# Mutations of a minibinder against the relaxosome protein TraM

The binder covers a two-part surface on TraM from Vibrionaceae: an exposed strand near the start of the chain and the largely hydrophobic helical face beside it. The 66-residue minibinder pairs its first strand with the target strand and lays its other strands and its helix against that face. All structures and binding effects described here come from prediction rather than measurement.

Target sequence: MGRPNVIQVPLKDLEQRFYAYMKKEQITSNAEAGRNLFDLALRILENDDGGVTNRQLLEEIYIQTKKSGAVINMVHGQTYDRDKMKQVEVEAAQTRRGIVDGVVERVKEWLAK

Starting binder: SNAYPIPKDGFYLRVIIEPDDDPDYPGTVRATFTLNVRGDPAILTRRFPSERRAERFARRVVRLIQ

Predicted starting complex, target first:
Amino acid sequence: MGRPNVIQVPLKDLEQRFYAYMKKEQITSNAEAGRNLFDLALRILENDDGGVTNRQLLEEIYIQTKKSGAVINMVHGQTYDRDKMKQVEVEAAQTRRGIVDGVVERVKEWLAK
Amino acid sequence: SNAYPIPKDGFYLRVIIEPDDDPDYPGTVRATFTLNVRGDPAILTRRFPSERRAERFARRVVRLIQ
């Protein structure tokens, strides 16, 4: 049972500029000129549509990555056997670095395609 | 339909935001933009996921053309 929302804006100050546009572009139909201007306005506004920007998305991804790293570090500390890990410390660090470097390399390859 | 007739006189922008009766996407709205040039209108219709989004976009269109 809702009523439609109606917004109406008089454009009297723009009328002469609209007709000047039609004359310059040699358009004789008011409807055609109006649709052309709507199309242009939409192209402008679609570049600034108020949605999530690429910057905002990257910031969210970065935050989630750092959160995941922090949880992994906490689990590592809770399960770490200090005496046993000293025996293989250098090898384990090399293995972890290899895993990380491999992931980074795969991501770089995907982004370069 | 023609629930909102277009007067033959005047130079204005009218935006009508109304529910879009799509049961698969409840809450969506349809915004119909009419640029009336003395009874010879240019009309554009666009859908939005909510009335708030449609109103925000409509205000941006109004701001852009002023």

Binder Phe11, Leu13, Val15 and Ile17 form backbone hydrogen bonds with target Leu11, Val9, Ile7 and Asn5, respectively, and several nonpolar binder side chains gather around target Phe38. Each step mutates the baseline, meaning the best binder so far, and mutations carry forward only where stated.

Step 1. If Ala42Val is made, predicted binding stays about the same. In the third strand, alanine lies against target Ala31, Gly34, Arg35 and Phe38. Valine keeps the first three contacts and loses Phe38, so its extra bulk seems to fit without benefit.

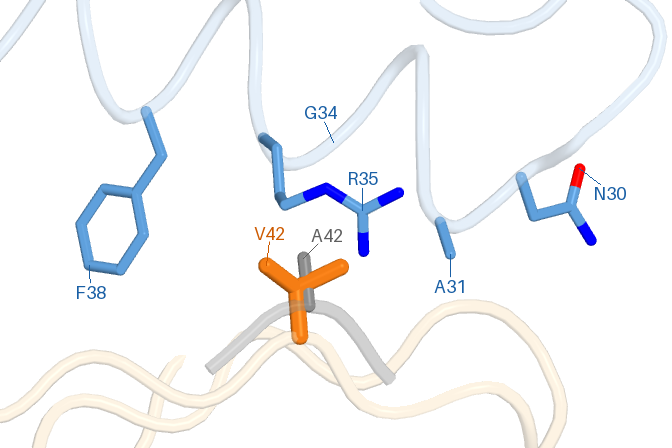
Ala42Val near target Ala31, Gly34, Arg35 and Phe38, with the old side chain gray, the new one orange and target residues blue. Throughout, dashed lines are the polar contacts of just the one model drawn; the text follows the consensus of the predictions, so the two can differ.

Step 2. Tyr12Val/Leu13Ile/Val61Tyr is predicted to make binding far worse. The original residues touch target Gln8, Phe38 and Leu45, respectively, and the variant cannot be placed reliably. Altered branching in the pairing strand or a bulky tyrosine in the helix could be responsible.

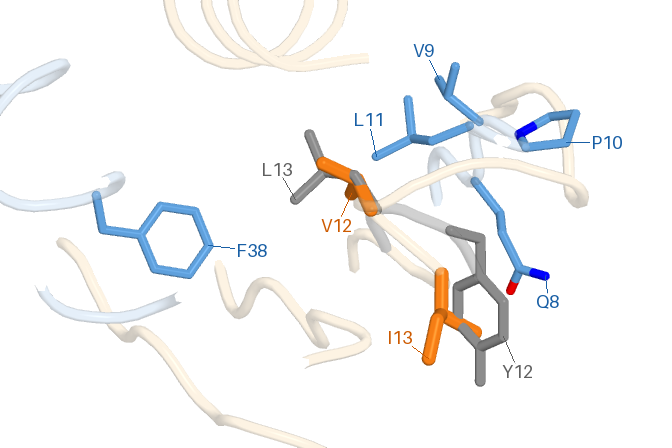
Leu13Ile and Tyr12Val, overlaid on the earlier pose, near target Gln8, Val9 and Phe38.

Step 3. With Pro41Ala/Leu64Phe, computed binding comes out stronger, and this variant becomes the baseline. In the helix, Phe64 keeps leucine's contacts with target Ala41 and Leu45 and adds Ile44. Binder position 41 only grazes target Ala31 before and after. Wider hydrophobic coverage may help, as may removing a strand proline, but neither is tested alone.

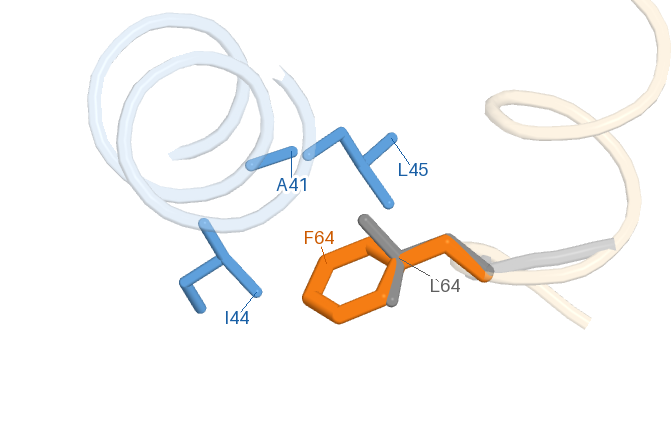
Leu64Phe beside target Ala41, Ile44 and Leu45.

Step 4. If Ile17His is introduced, modelled binding is essentially unchanged. Histidine retains the backbone pairing with target Asn5 and adds packing and another hydrogen bond there. The pairing, available to either residue, may be what matters.

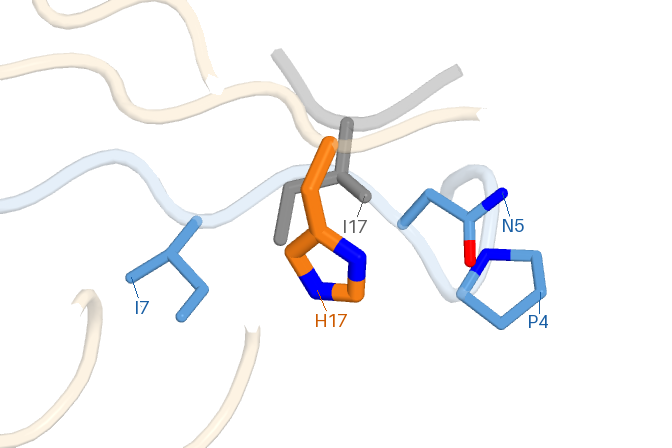
Ile17His near target Pro4, Asn5 and Ile7.

Step 5. Phe57Leu/Val62Ile/Phe64Leu improves predicted binding, and all three helix mutations carry forward. Leu57 keeps target Leu42 and Leu45 but leaves Glu46, Ile62 stays on target Val9, and the restored Leu64 gives up target Ile44. Binder Glu51 gains a hydrogen bond to target Asn5. Together, these aliphatic side chains may seat the helix better.

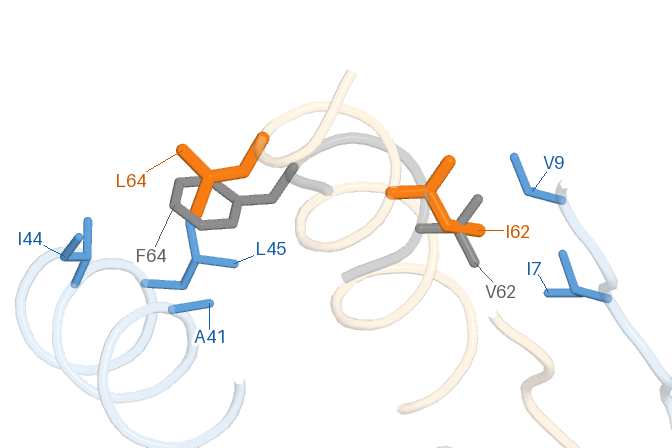
Phe64Leu and Val62Ile with target Val9, Ala41, Ile44 and Leu45.

Step 6. With Leu35Tyr/Arg38Ala, computed binding is far weaker, and no dependable complex emerges. In the baseline, second-strand Leu35 touches target Phe18 and Phe38, while loop residue Arg38 forms a salt bridge with target Glu15. Tyrosine may crowd the aromatic patch, and alanine cannot supply the charge.

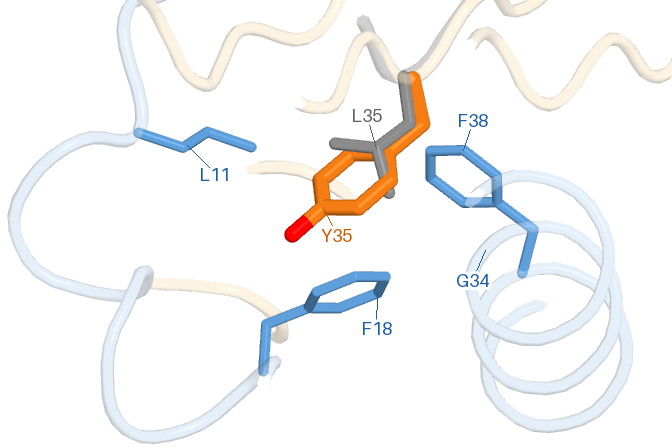
Leu35Tyr among target Leu11, Phe18, Gly34 and Phe38.

Step 7. If Tyr12Trp is made, predicted binding goes down. Either aromatic ring rests against target Gln8 from the pairing strand, so the contacts do not explain the loss.

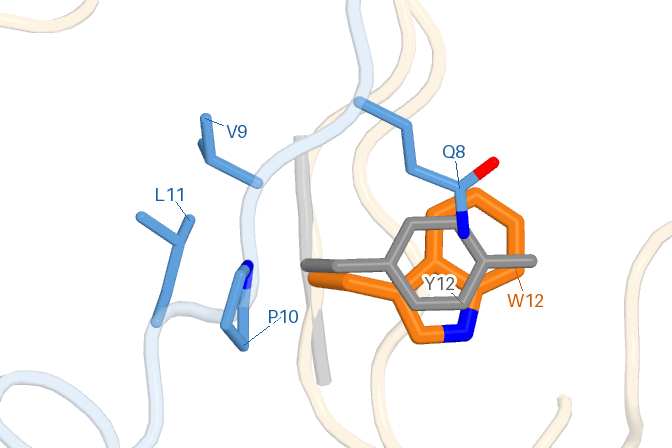
Tyr12Trp beside target Gln8, Val9, Pro10 and Leu11.

Step 8. Pro19Lys/Arg38Asp/Arg46Glu is expected to make binding far worse, and the binder's placement becomes uncertain. Pro19 has no consistent contact, but the two arginines form salt bridges with target Glu15 and Glu46. Reversing both charges plausibly turns attraction into repulsion.

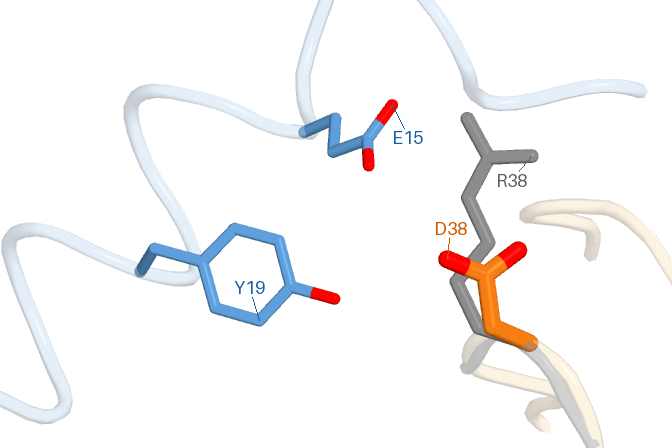
Arg38Asp near target Glu15 and Tyr19.

Step 9. With Tyr12Trp/Leu35Gly/Asp40Tyr, modelled binding falls far below the baseline, with no well-defined complex. Beyond the tryptophan tested in step 7, glycine removes the side chain that meets target Phe18 and Phe38, and tyrosine replaces an aspartate hydrogen-bonded to target Asn30. All three may contribute.

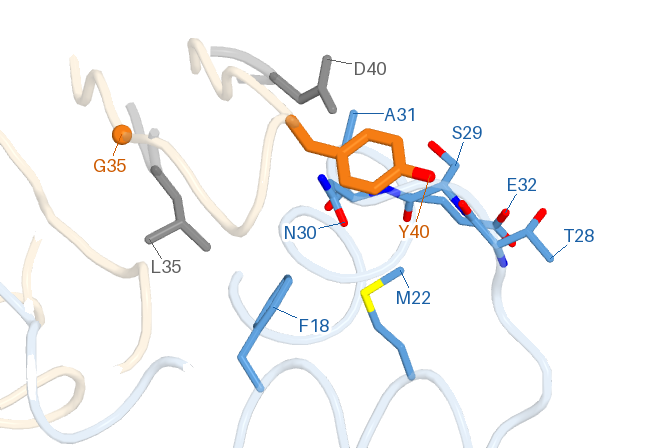
Asp40Tyr and Leu35Gly, overlaid on the earlier pose, near target Phe18, Asn30 and Ala31.

Step 10. If Phe11Arg/Val15His is introduced, predicted binding drops sharply, and the binder has no reliable position. Phe11 normally lies against target Leu11, Leu14, Glu15 and Phe18, and Val15 pairs with target Ile7. Polar replacements probably suit this mostly nonpolar seam poorly.

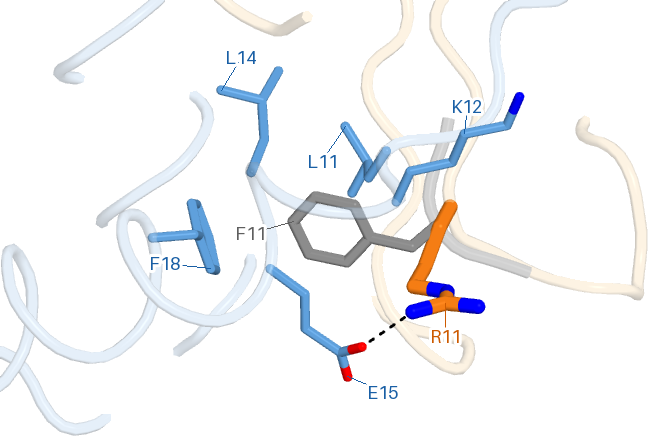
Phe11Arg among target Leu11, Leu14, Glu15 and Phe18.

Step 11. Pro23Ala makes computed binding worse. Neither residue at this loop position contacts the target consistently, so the interface offers no explanation. Proline may help hold the loop's shape.

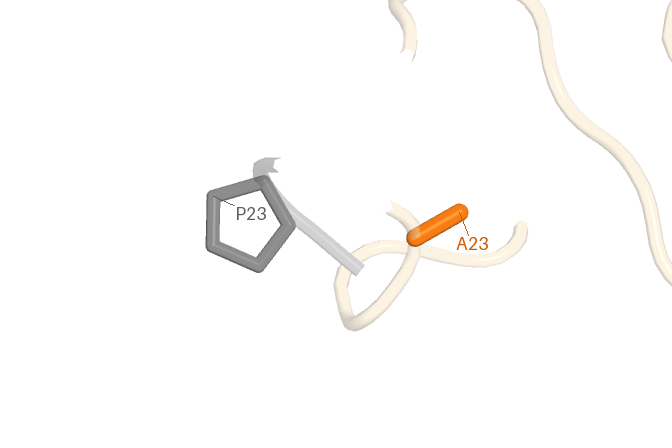
Pro23Ala, with the old binder overlaid on the new pose and no target residue close enough to draw.

Step 12. With Phe11Asn/Arg59Tyr, predicted binding comes out far weaker, leaving the complex unresolved. Arg59 in the helix only brushes target Ile7, so losing the Phe11 ring from target Leu14 and Phe18 seems the likelier cause, although the mutations are not separated.

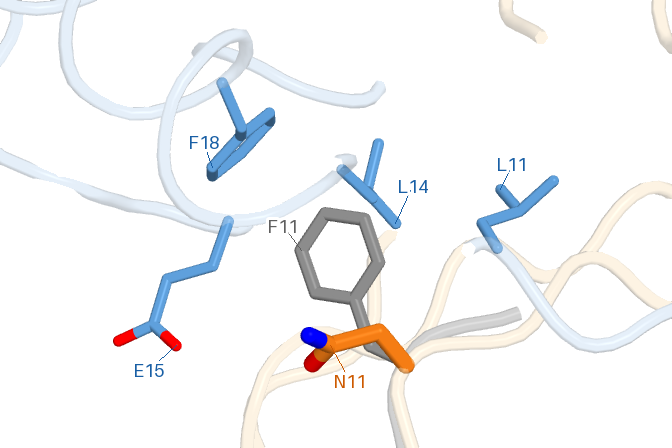
Phe11Asn with target Leu11, Leu14, Glu15 and Phe18.

Step 13. If Tyr4Phe/Tyr12Trp is made, modelled binding falls steeply. Binder loop position 4 has no lasting contact in either form, and position 12 remains against target Gln8. The contacts leave this large loss unexplained.

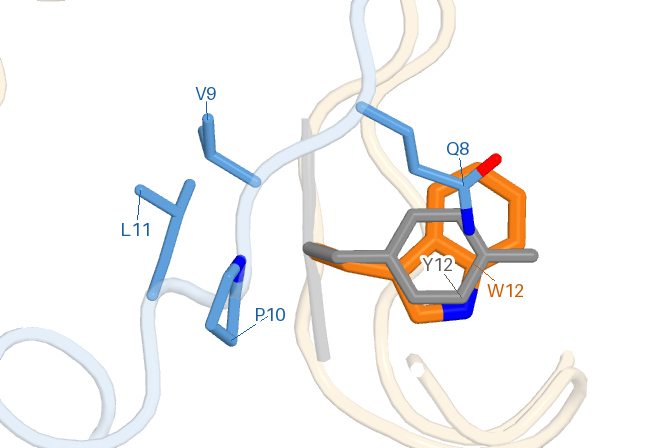
Tyr12Trp along target Gln8 to Leu11.

Step 14. Arg60Ile makes predicted binding far better and enters the baseline. Arginine touches target Leu45 and forms salt bridges with target Asp48 and Asp49, whereas isoleucine covers target Ala41, Ile44 and Leu45. Binder Phe48 and Arg53 now meet target Leu45 in place of binder Val61 and Leu64, and Arg53 hydrogen-bonds to its backbone. A branched hydrophobic residue apparently gains more on this nonpolar patch than the salt bridges provided.

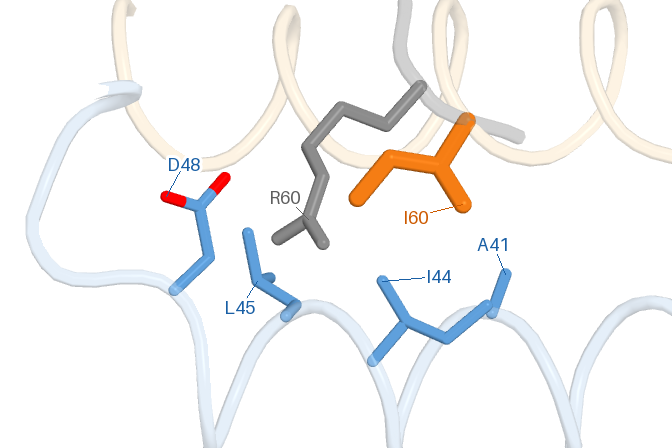
Arg60Ile, with the old binder overlaid on the new pose, near target Ala41, Ile44, Leu45 and Asp48.

Step 15. With Phe11Gln, computed binding is weaker than for the baseline. Glutamine preserves the backbone bond to target Leu11 and the contact with Glu15, but loses packing against target Leu11, Leu14 and Phe18. This single mutation supports a role for the hydrophobic ring, consistent with steps 10 and 12.

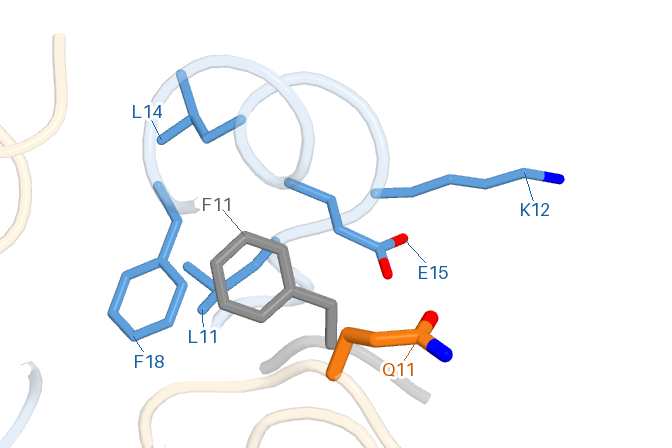
Phe11Gln among target Leu11, Leu14, Glu15 and Phe18.

Step 16. If Arg14Gln/Arg56Asp/Ile60Val is introduced, predicted binding holds roughly level. Gln14 retains the hydrogen bond to target Gln8. Asp56 loses the salt bridge to target Asp48 and most contact with Leu45, while Val60 still covers target Ala41 and Ile44. That bridge appears dispensable, and a smaller branched residue seems adequate at position 60.

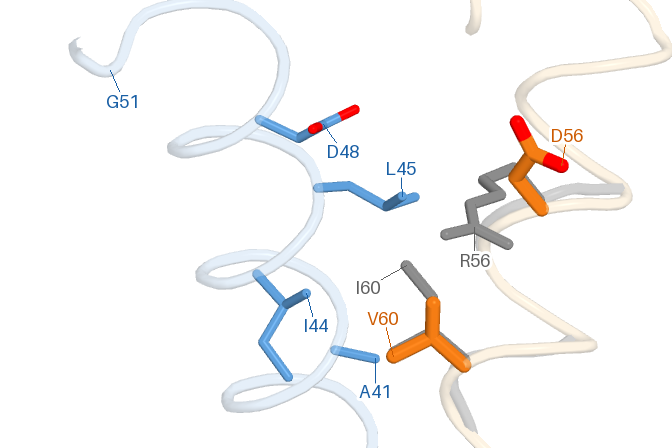
Ile60Val and Arg56Asp near target Ala41, Ile44, Leu45 and Asp48.

Step 17. Tyr12Trp makes no clear difference to modelled binding on this baseline. Tryptophan again lies against target Gln8, which binder Arg14 now also packs against. The contrast with step 7 suggests that its cost depends on the surrounding interface.

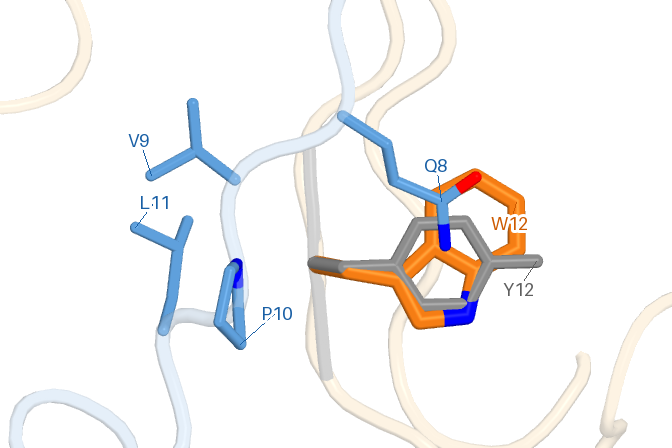
Tyr12Trp next to target Gln8, Val9, Pro10 and Leu11.

Step 18. With Tyr12Trp/Arg53Asp/Ile62Val, computed binding about equals the baseline. Trp12 stays on target Gln8, Asp53 loses the hydrogen bond and most packing at target Leu45, and Val62 keeps target Leu11 but not Val9. The Arg53 contacts are therefore unlikely to be the main source of the gain in step 14.

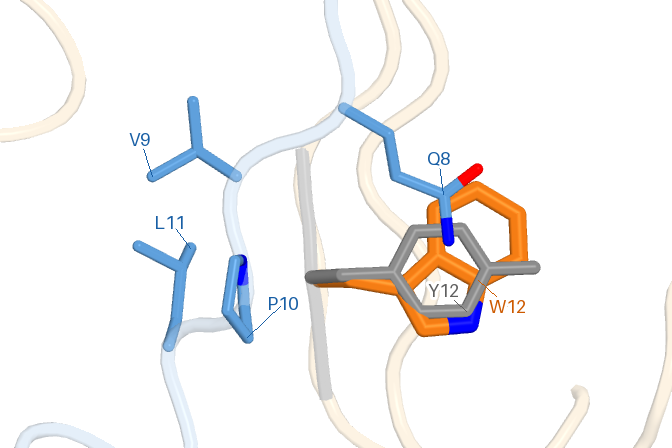
Tyr12Trp with target residues Gln8 through Leu11.

Step 19. If Ile16Glu/Leu57Ala is made, predicted binding stays about the same. Glutamate still rests on target Val6, while alanine gives up most of leucine's packing against target Ala41, Leu42 and Leu45. Binder Phe48 gains contact with target Leu42, which may compensate.

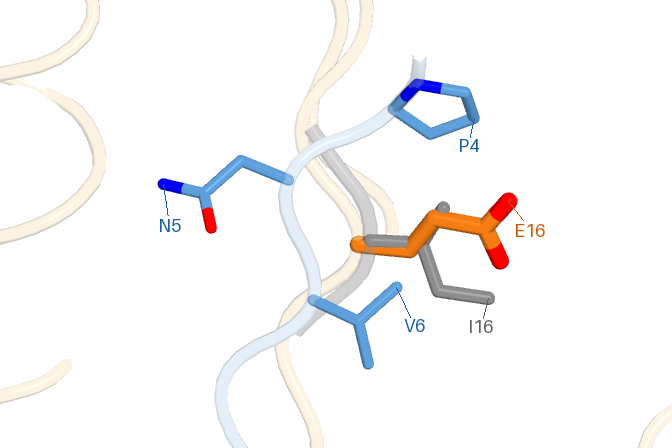
Ile16Glu near target Pro4, Asn5 and Val6.

The best design is that of step 14. It carries Pro41Ala/Phe57Leu/Arg60Ile/Val62Ile, has a confidently modelled interface, and is predicted to bind far better than the starting binder.

Final binder: SNAYPIPKDGFYLRVIIEPDDDPDYPGTVRATFTLNVRGDAAILTRRFPSERRAERLARIVIRLIQ

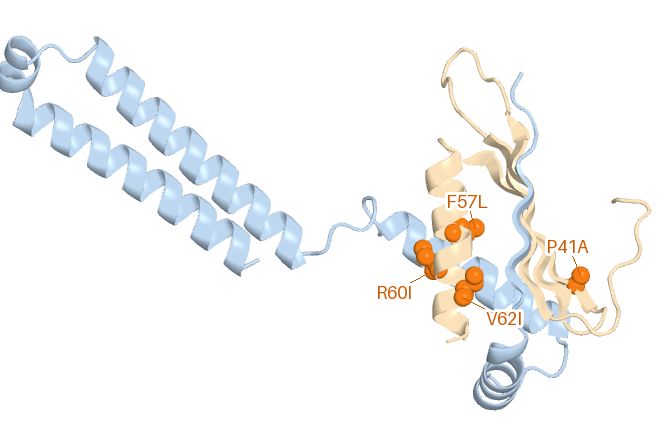
The final complex, with the target pale blue, the binder pale orange and side chains that differ from the start as orange spheres.

For this target, the predictions favor a binder that pairs a strand with target Asn5 to Leu11 and covers the adjacent helices with hydrophobic side chains. The clearest preferences are phenylalanine at binder position 11, against target Leu14 and Phe18, and a branched aliphatic residue at position 60, against target Ala41 and Ile44. The best design also surrounds target Phe38 with binder Leu13, Phe33, Leu35, Ala42, Leu44 and Val61, and sets binder Arg38 against target Glu15 and binder Asp40 against target Asn30. Support for those choices comes mainly from contacts and combined mutations. Binder positions 14, 16, 17, 42, 53, 56, 57 and 62 accept the replacements tried, often in combination.

The predictions disfavor polar residues at binder position 11, loss of Pro23, and combinations that put tyrosine or glycine at position 35 or remove the positive charge at position 38. Tryptophan at position 12 is at best neutral. Around target Ile44 and Leu45, nonpolar coverage is expected to serve better than salt bridges to the neighboring aspartates.